# A nanobody against a DUF2255 domain-containing protein

The target was a DUF2255 domain-containing protein, possibly just one domain of it. Its binding site combined a largely hydrophobic helical face, a short stretch of strand and a loop bearing positive charges. Nothing was tested at the bench: all structures and changes in binding were computed.

Target sequence: MTVQELETLVQSKKVHQIRCGDHRFIDITIVATEGRFFVRQYKFRKRSWYDAFLVNPEGAMKIGDLEVEIKGVVPDDIDQVNPKVNKAYRKLLGLIYPAMRLTYDTKKHEASTLELVPTL

Starting nanobody: QVQLQESGGGLVQAGGSLRLSCAASGRTSSLLLVGWFRQAPGKEREFVAAIAWRTGSTYDADSVKGRFAISRDNAKNTVYLQMNSLKPEDTAVYYCAADADDEDDPSPHINFYWGQGTQVTVSS

Predicted complex (target, then binder):
Amino acid sequence: MTVQELETLVQSKKVHQIRCGDHRFIDITIVATEGRFFVRQYKFRKRSWYDAFLVNPEGAMKIGDLEVEIKGVVPDDIDQVNPKVNKAYRKLLGLIYPAMRLTYDTKKHEASTLELVPTL
Amino acid sequence: QVQLQESGGGLVQAGGSLRLSCAASGRTSSLLLVGWFRQAPGKEREFVAAIAWRTGSTYDADSVKGRFAISRDNAKNTVYLQMNSLKPEDTAVYYCAADADDEDDPSPHINFYWGQGTQVTVSS
């Protein structure tokens, strides 16, 4: 499977699943842009998936029946990629995305960008 | 858990006004965002307007900007959609929707609660 094929599958639906380490899969919106894959926090709670990936970057993402091993990492180029991640969320979610952004700390949301690096 | 009940739909002449209400019940202390969507026959459901529950900040679709206004009454747990200068193309079922921060829900994605909808018909 190519990165381009995976990108197409990720972009086909609003909700997929991720798992950190041996934790359970959770539902999450995954966005893809330029062959790279990202998730962000929407709700900021204790015991978050984000905090889990900071401790153990190993995990998986599940796209329908397809399970892909990943590493969840903070991108080194987060400031450069975040505008592109914003556009990817806006494209996938439409007007719901700017409406959602009224309800949470935009700085925390954008700072929570985590890259899912697939092992293909 | 949040339940939503819309009211205020009906038949109105073009150029007229109508106010929709959405009463929320249940765990309303957890509300984050309440908004309106609409669906005309043969069309996909489209976003109309939303209000952030805590701040009162609003976001409107371009198609209704300047004609519709969303507002809230915190004491009544109710959101309103004031619709002015109505056009036949505004004819649709209008749905109230809410996103809530359910402490038992670990999902980091959008979880909307939906009302049953209220019909708005604008005659020419």
């Amino acid at each position: 499977m190519t990165v381009q094929e995976l990108e197409t599958l990720v972009q086909s639906k609003k909700v997929h699943q991720i798992r950190c380490g041996d934790h359970r899969f959770i539902d999450i919106t995954i966005v893809a842009t330029e062959g790279r894959f990202f998730v962000r926090q929407y709700k900021f709670r204790k015991r978050s998936w984000y905090d889990a990936f900071l401790v153990n970057p190993e995990g998986a993402m599940k796209i329908g029946d397809l399970e892909v091993e990943i590493k969840g990492v903070v991108p080194d180029d987060i400031d450069q990629v975040n505008p592109k991640v914003n556009k990817a969320y806006r494209k996938l979610l439409g007007l719901i995305y700017p409406a959602m952004r009224l309800t949470y700390d935009t700085k925390k949301h954008e700072a929570s960008t985590l890259e899912l690096v697939p092992t293909l | 858990q949040v339940q939503l009940q819309e009211s205020g739909g009906g038949l109105v002449q073009a150029g007229g006004s109508l106010r929709l209400s959405c009463a929320a019940s249940g765990r309303t202390s957890s509300l984050l965002l309440v908004g309106w969507f609409r669906q005309a026959p043969g069309k996909e459901r489209e976003f109309v307007a939303a209000i952030a529950w805590r701040t009162g900040s609003t976001y409107d679709a371009d198609s209704v900007k300047g004609r519709f206004a969303i507002s809230r009454d915190n004491a009544k747990n109710t959101v309103y959609l004031q619709m002015n200068s109505l056009k036949p193309e505004d004819t649709a079922v209008y749905y109230c929707a809410a996103d809530a921060d359910d402490e038992d829900d670990p999902s980091p994605h959008i979880n909307f609660y939906w009302g049953q909808g209220t019909q708005v018909t604008v005659s020419s």

Residues were numbered sequentially along each chain, without an antibody numbering scheme. At the start, the nanobody's CDR1, CDR2 and framework rested on the target helix spanning L95 to T103. CDR3 reached the target's Y42, K43 and R45 loop, the strand from I26 to I28, and nearby W49. Each design was made from the best design so far and compared with it.

## The helical face and the charged loop

The first design, L32F/D101T, had weaker predicted binding. In CDR1, F32 kept the leucine's contact with target T103 and also reached K43. In CDR3, T101 hydrogen-bonded to target K43, but the aspartate's salt bridge to R45 disappeared, as did a backbone hydrogen bond between binder A100 and K43. Losing the charge pair may have mattered, although the two replacements were not separated.

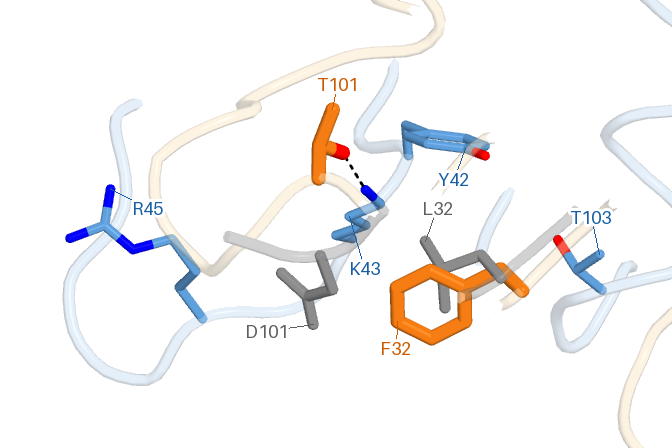
L32F/D101T near target Y42, K43, R45 and T103, with old side chains in gray, new ones in orange and target residues in blue. Here and below, any dashes link polar atoms that lie close in one sampled model; some don't hold up in repeat predictions, and the text doesn't count them.

With L33N/S57I, predicted binding was much weaker. Binder L33 had lain against target A99 and T103, while S57 in CDR2 only grazed L102. The variant could not be placed reliably on the target. A polar amide may suit that helical patch poorly, but I57 could also have contributed.

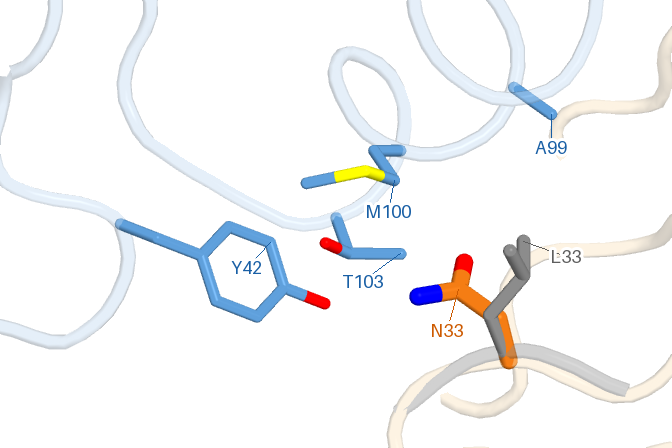
L33N, laid onto the earlier design's pose, with target Y42, A99, M100 and T103.

D99G was predicted to be strongly deleterious. This CDR3 aspartate had formed a hydrogen bond with target Y42 and a salt bridge with K43. Glycine can supply neither side-chain interaction and makes a loop more flexible, which may explain why no dependable complex emerged.

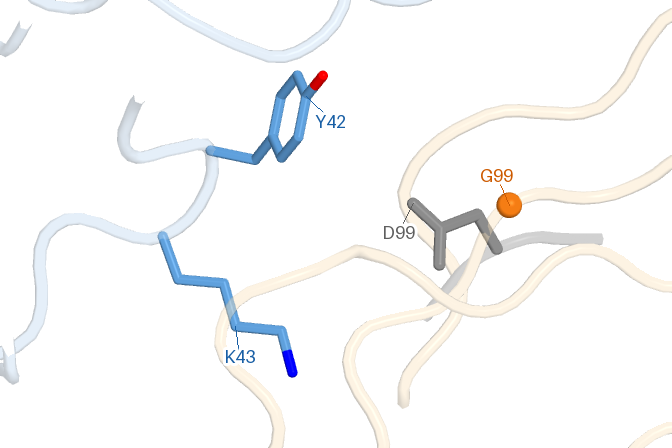
D99G beside target Y42 and K43.

D99E also weakened predicted binding. Glutamate retained the negative charge, yet lost both the hydrogen bond and the salt bridge, merely brushing target Y42, K43 and M100. Together with the glycine result, this suggested that the site needed a carboxylate at aspartate's shorter reach.

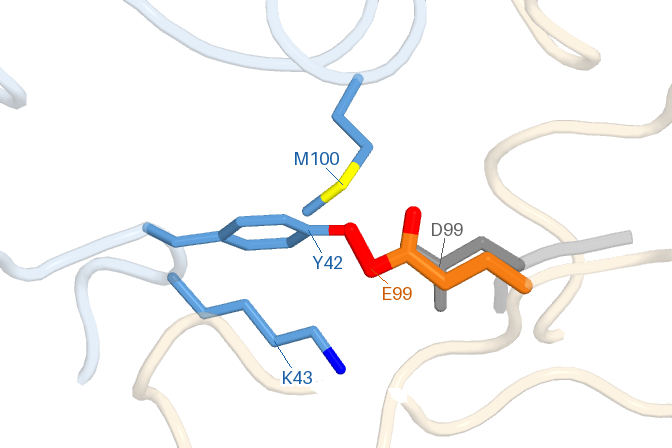
D99E with target Y42, K43 and M100.

Predicted binding fell sharply for L32G/Y59G. Binder L32 had touched target T103, and the ring of Y59 had covered L95, P98 and A99. With both side chains gone, the model found no convincing binding arrangement. Lost hydrophobic packing was a likely cause, though neither position could be blamed individually.

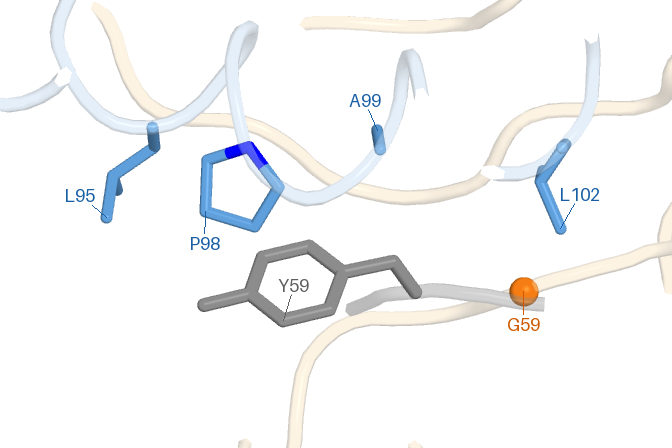
Y59G facing target L95, P98, A99 and L102.

L32M was predicted to be neutral. Methionine sat against target T103 just as leucine had, suggesting that this position could accept another nonpolar side chain of similar size. The starting nanobody remained the best design so far.

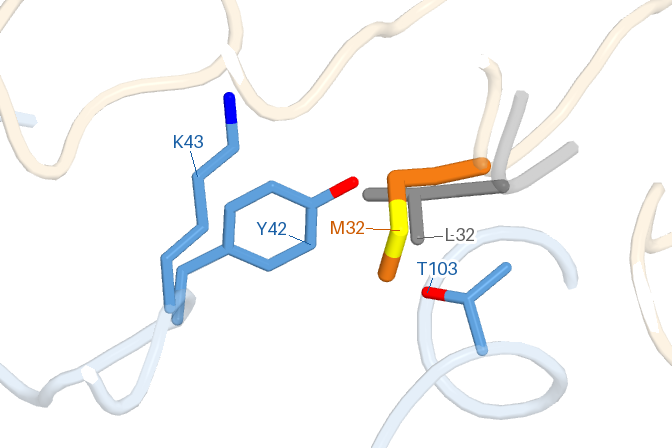
L32M near target Y42, K43 and T103.

A100V strengthened predicted binding and was carried forward. Like alanine, the binder's new valine made a backbone hydrogen bond to target K43, while neighboring D101 gained packing against R45. Valine's branched side chain may have steadied CDR3, but its own contacts did not explain the gain.

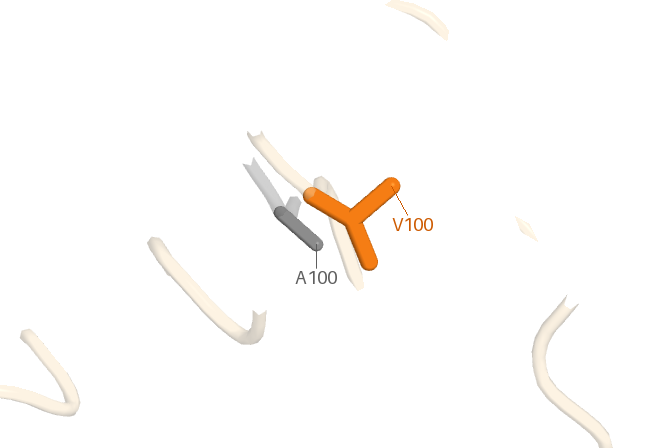
A100V, with no target residue close enough to be drawn.

On that background, D101P was predicted to be deleterious. Binder D101 had packed against target R45 and made a backbone hydrogen bond with it. Proline lost both and only skimmed K43, although binder I110 gained contact with target I96. As with the earlier threonine, removing an acidic residue beside a basic loop may have been costly. Proline also restricts the backbone and lacks an amide hydrogen.

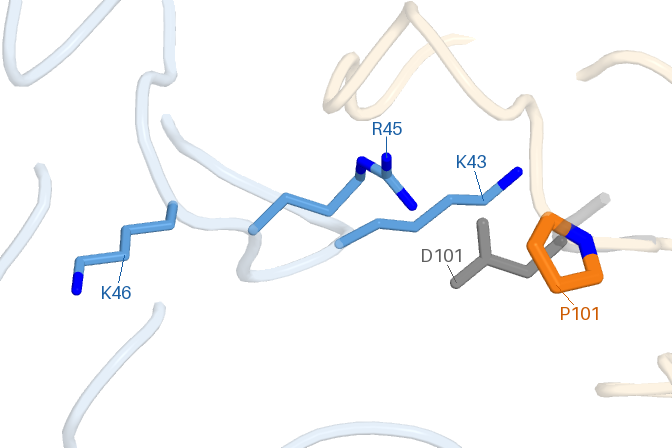
D101P with target K43, R45 and K46.

## CDR3 between the strand and the loop

Predicted binding was stronger with S57Y/P108N, which became the best design so far. Binder Y57, like serine, hardly reached target L102. P108 had rested on target I26 and W49, whereas N108 packed against I28, Q41, Y42 and W49. It also hydrogen-bonded to W49 and the backbone of R40 and Y42, and paired backbone to backbone with D27, something proline is poorly equipped to do.

Nearby, binder D102 and D105 gained backbone hydrogen bonds to target R45 and P106 settled against I26, while D101 lost its packing on R45. The contacts pointed toward position 108 as the source of the gain, but neither replacement was tried alone.

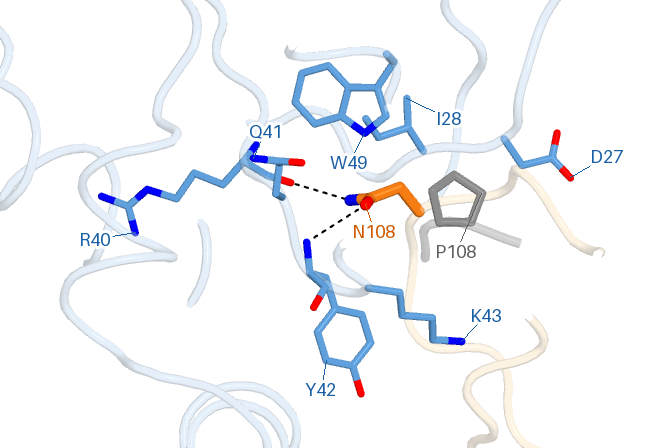
P108N among target D27, I28, R40, Q41, Y42, K43 and W49.

N108D was predicted to be beneficial and was kept. Aspartate preserved the packing and the hydrogen bonds to target D27, Y42 and W49, while exchanging the bond to R40's backbone for one to K43's. Binder L33 lost contact with target M100. A carboxylate is a good acceptor for backbone NH groups and the tryptophan ring NH, so it probably suited this pocket better than an amide of similar size.

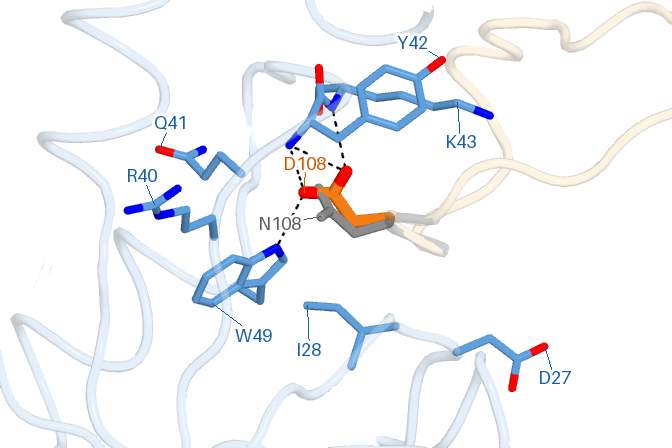
N108D among target D27, I28, R40, Q41, Y42, K43 and W49.

## CDR1 and CDR2 on the helix

L33V/Y59N made predicted binding far weaker. Binder V33 still touched target A99 and T103. N59 kept contact with L102 and hydrogen-bonded to the backbone of P98, but gave up the tyrosine's packing on L95, P98 and A99. Framework contacts along the helix shifted, and binder H109 lost a backbone hydrogen bond to target K43. A small polar side chain was plausibly a poor substitute for the ring, though V33 may have shared responsibility.

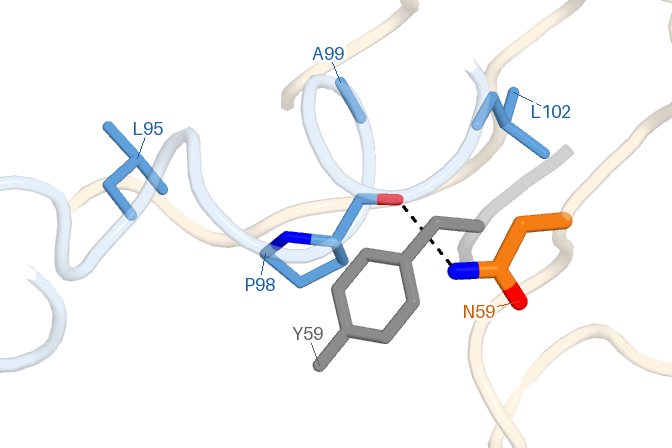
Y59N facing target L95, P98, A99 and L102.

## The pocket beside target W49

D108E had weaker predicted binding. Glutamate kept aspartate's partners and added a backbone-to-backbone hydrogen bond with target T29. Elsewhere, binder L32 lost contact with target Y42 and K43, and Y59 with L102, while L33, Y57 and H109 gained contacts. The longer side chain may have nudged the nanobody out of its preferred position, although the contacts gave no clear explanation.

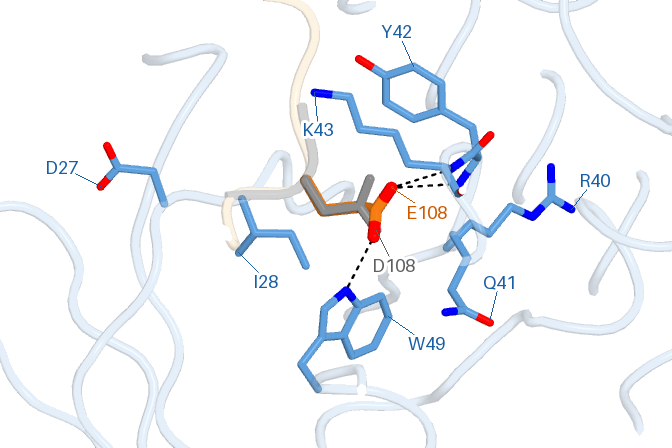
D108E with target D27, I28, R40, Q41, Y42, K43 and W49.

T58I/D108E was predicted to be strongly deleterious. Binder residue 58 was only marginally in touch with target L102 before and after, and E108 made the same contacts as in the previous design. This time, however, binder D99 lost its salt bridge and H109 its backbone hydrogen bond, both to target K43. Since D108E alone cost less, T58I appeared to add to the penalty, perhaps indirectly.

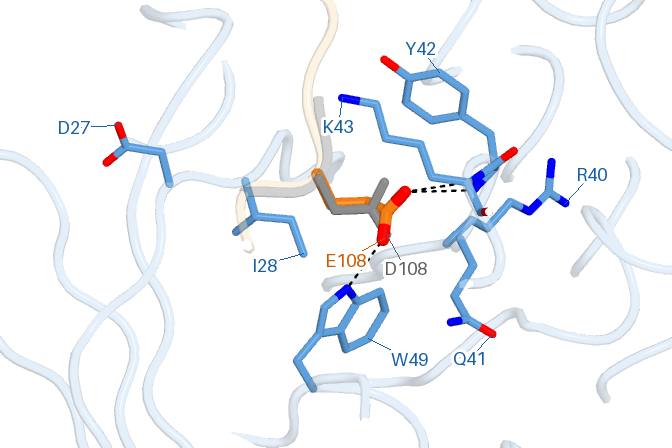
D108E in the T58I/D108E design, with target D27, I28, R40, Q41, Y42, K43 and W49.

For D108S, predicted binding was much weaker. Serine still hydrogen-bonded to target D27, Y42 and W49, added T29, and switched from the backbone of K43 to that of R40. It no longer packed against Q41 or Y42, and binder L32 and Y59 also lost contacts. Small and uncharged, it probably left the pocket underfilled.

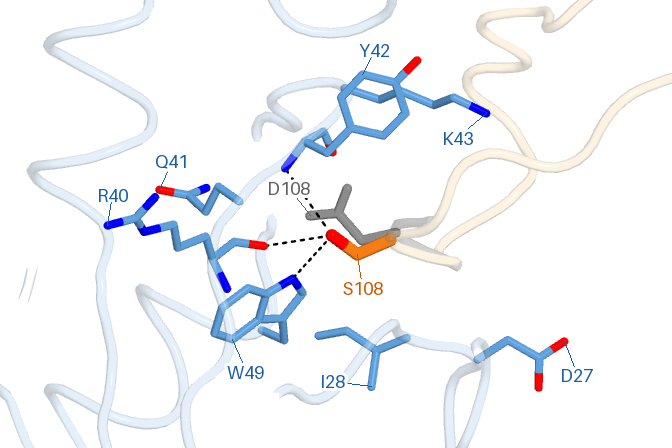
D108S with target D27, I28, R40, Q41, Y42, K43 and W49.

D99P/D108S brought a large drop in predicted binding. It removed both the binder aspartate that engaged the side chains of target Y42 and K43 and the one that bonded to their backbone. No trustworthy complex was obtained. D108S alone had still yielded a pose, so proline at 99 likely added to the disruption.

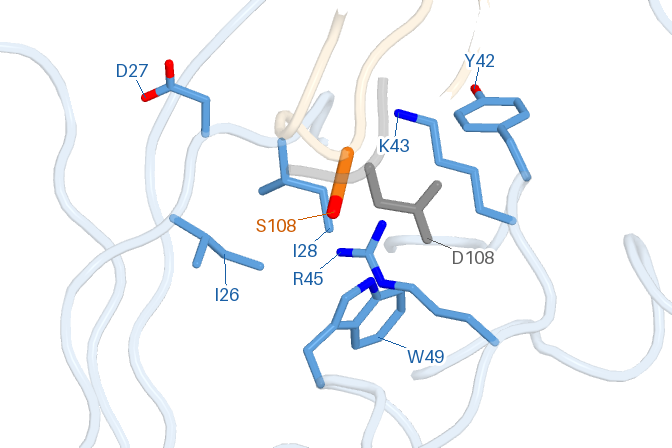
D108S in the D99P/D108S design, with target I26, D27, I28, Y42, K43, R45 and W49.

## What the target wants from a binder

The best design overall carried S57Y/A100V/P108D relative to the start. Its interface was modelled with confidence, and its predicted binding was much stronger than the starting nanobody's.

Final sequence: QVQLQESGGGLVQAGGSLRLSCAASGRTSSLLLVGWFRQAPGKEREFVAAIAWRTGYTYDADSVKGRFAISRDNAKNTVYLQMNSLKPEDTAVYYCAADVDDEDDPSDHINFYWGQGTQVTVSS

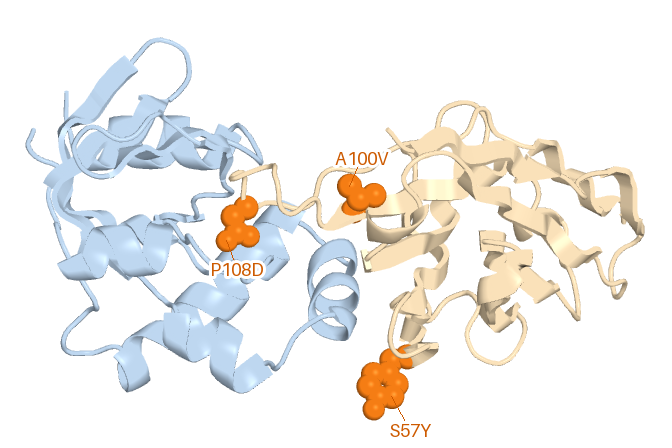
The final complex, with the target in pale blue, the binder in pale orange and side chains that differ from the start as orange spheres.

The predictions favored precisely placed aspartates in CDR3: binder D99 against target Y42 and K43, D101 beside R45, and D108 between W49 and the loop backbone. Charge alone was insufficient, since glutamate fared worse at both 99 and 108. Valine was preferred over alanine at binder position 100, while the value of Y57 remained unresolved.

Along the target helix, the predictions favored keeping hydrophobic coverage, with leucine or methionine at binder position 32, leucine at 33 and tyrosine at 59. The evidence for the latter two came only from paired replacements. Binder F37, F47, I110 and F112 also lay on this helix but were never varied.

The models argued against shrinking that coverage or making it polar, against glycine or proline at 99, proline at 101 and serine at 108, and against assuming that an extra hydrogen bond would compensate for a poorer fit.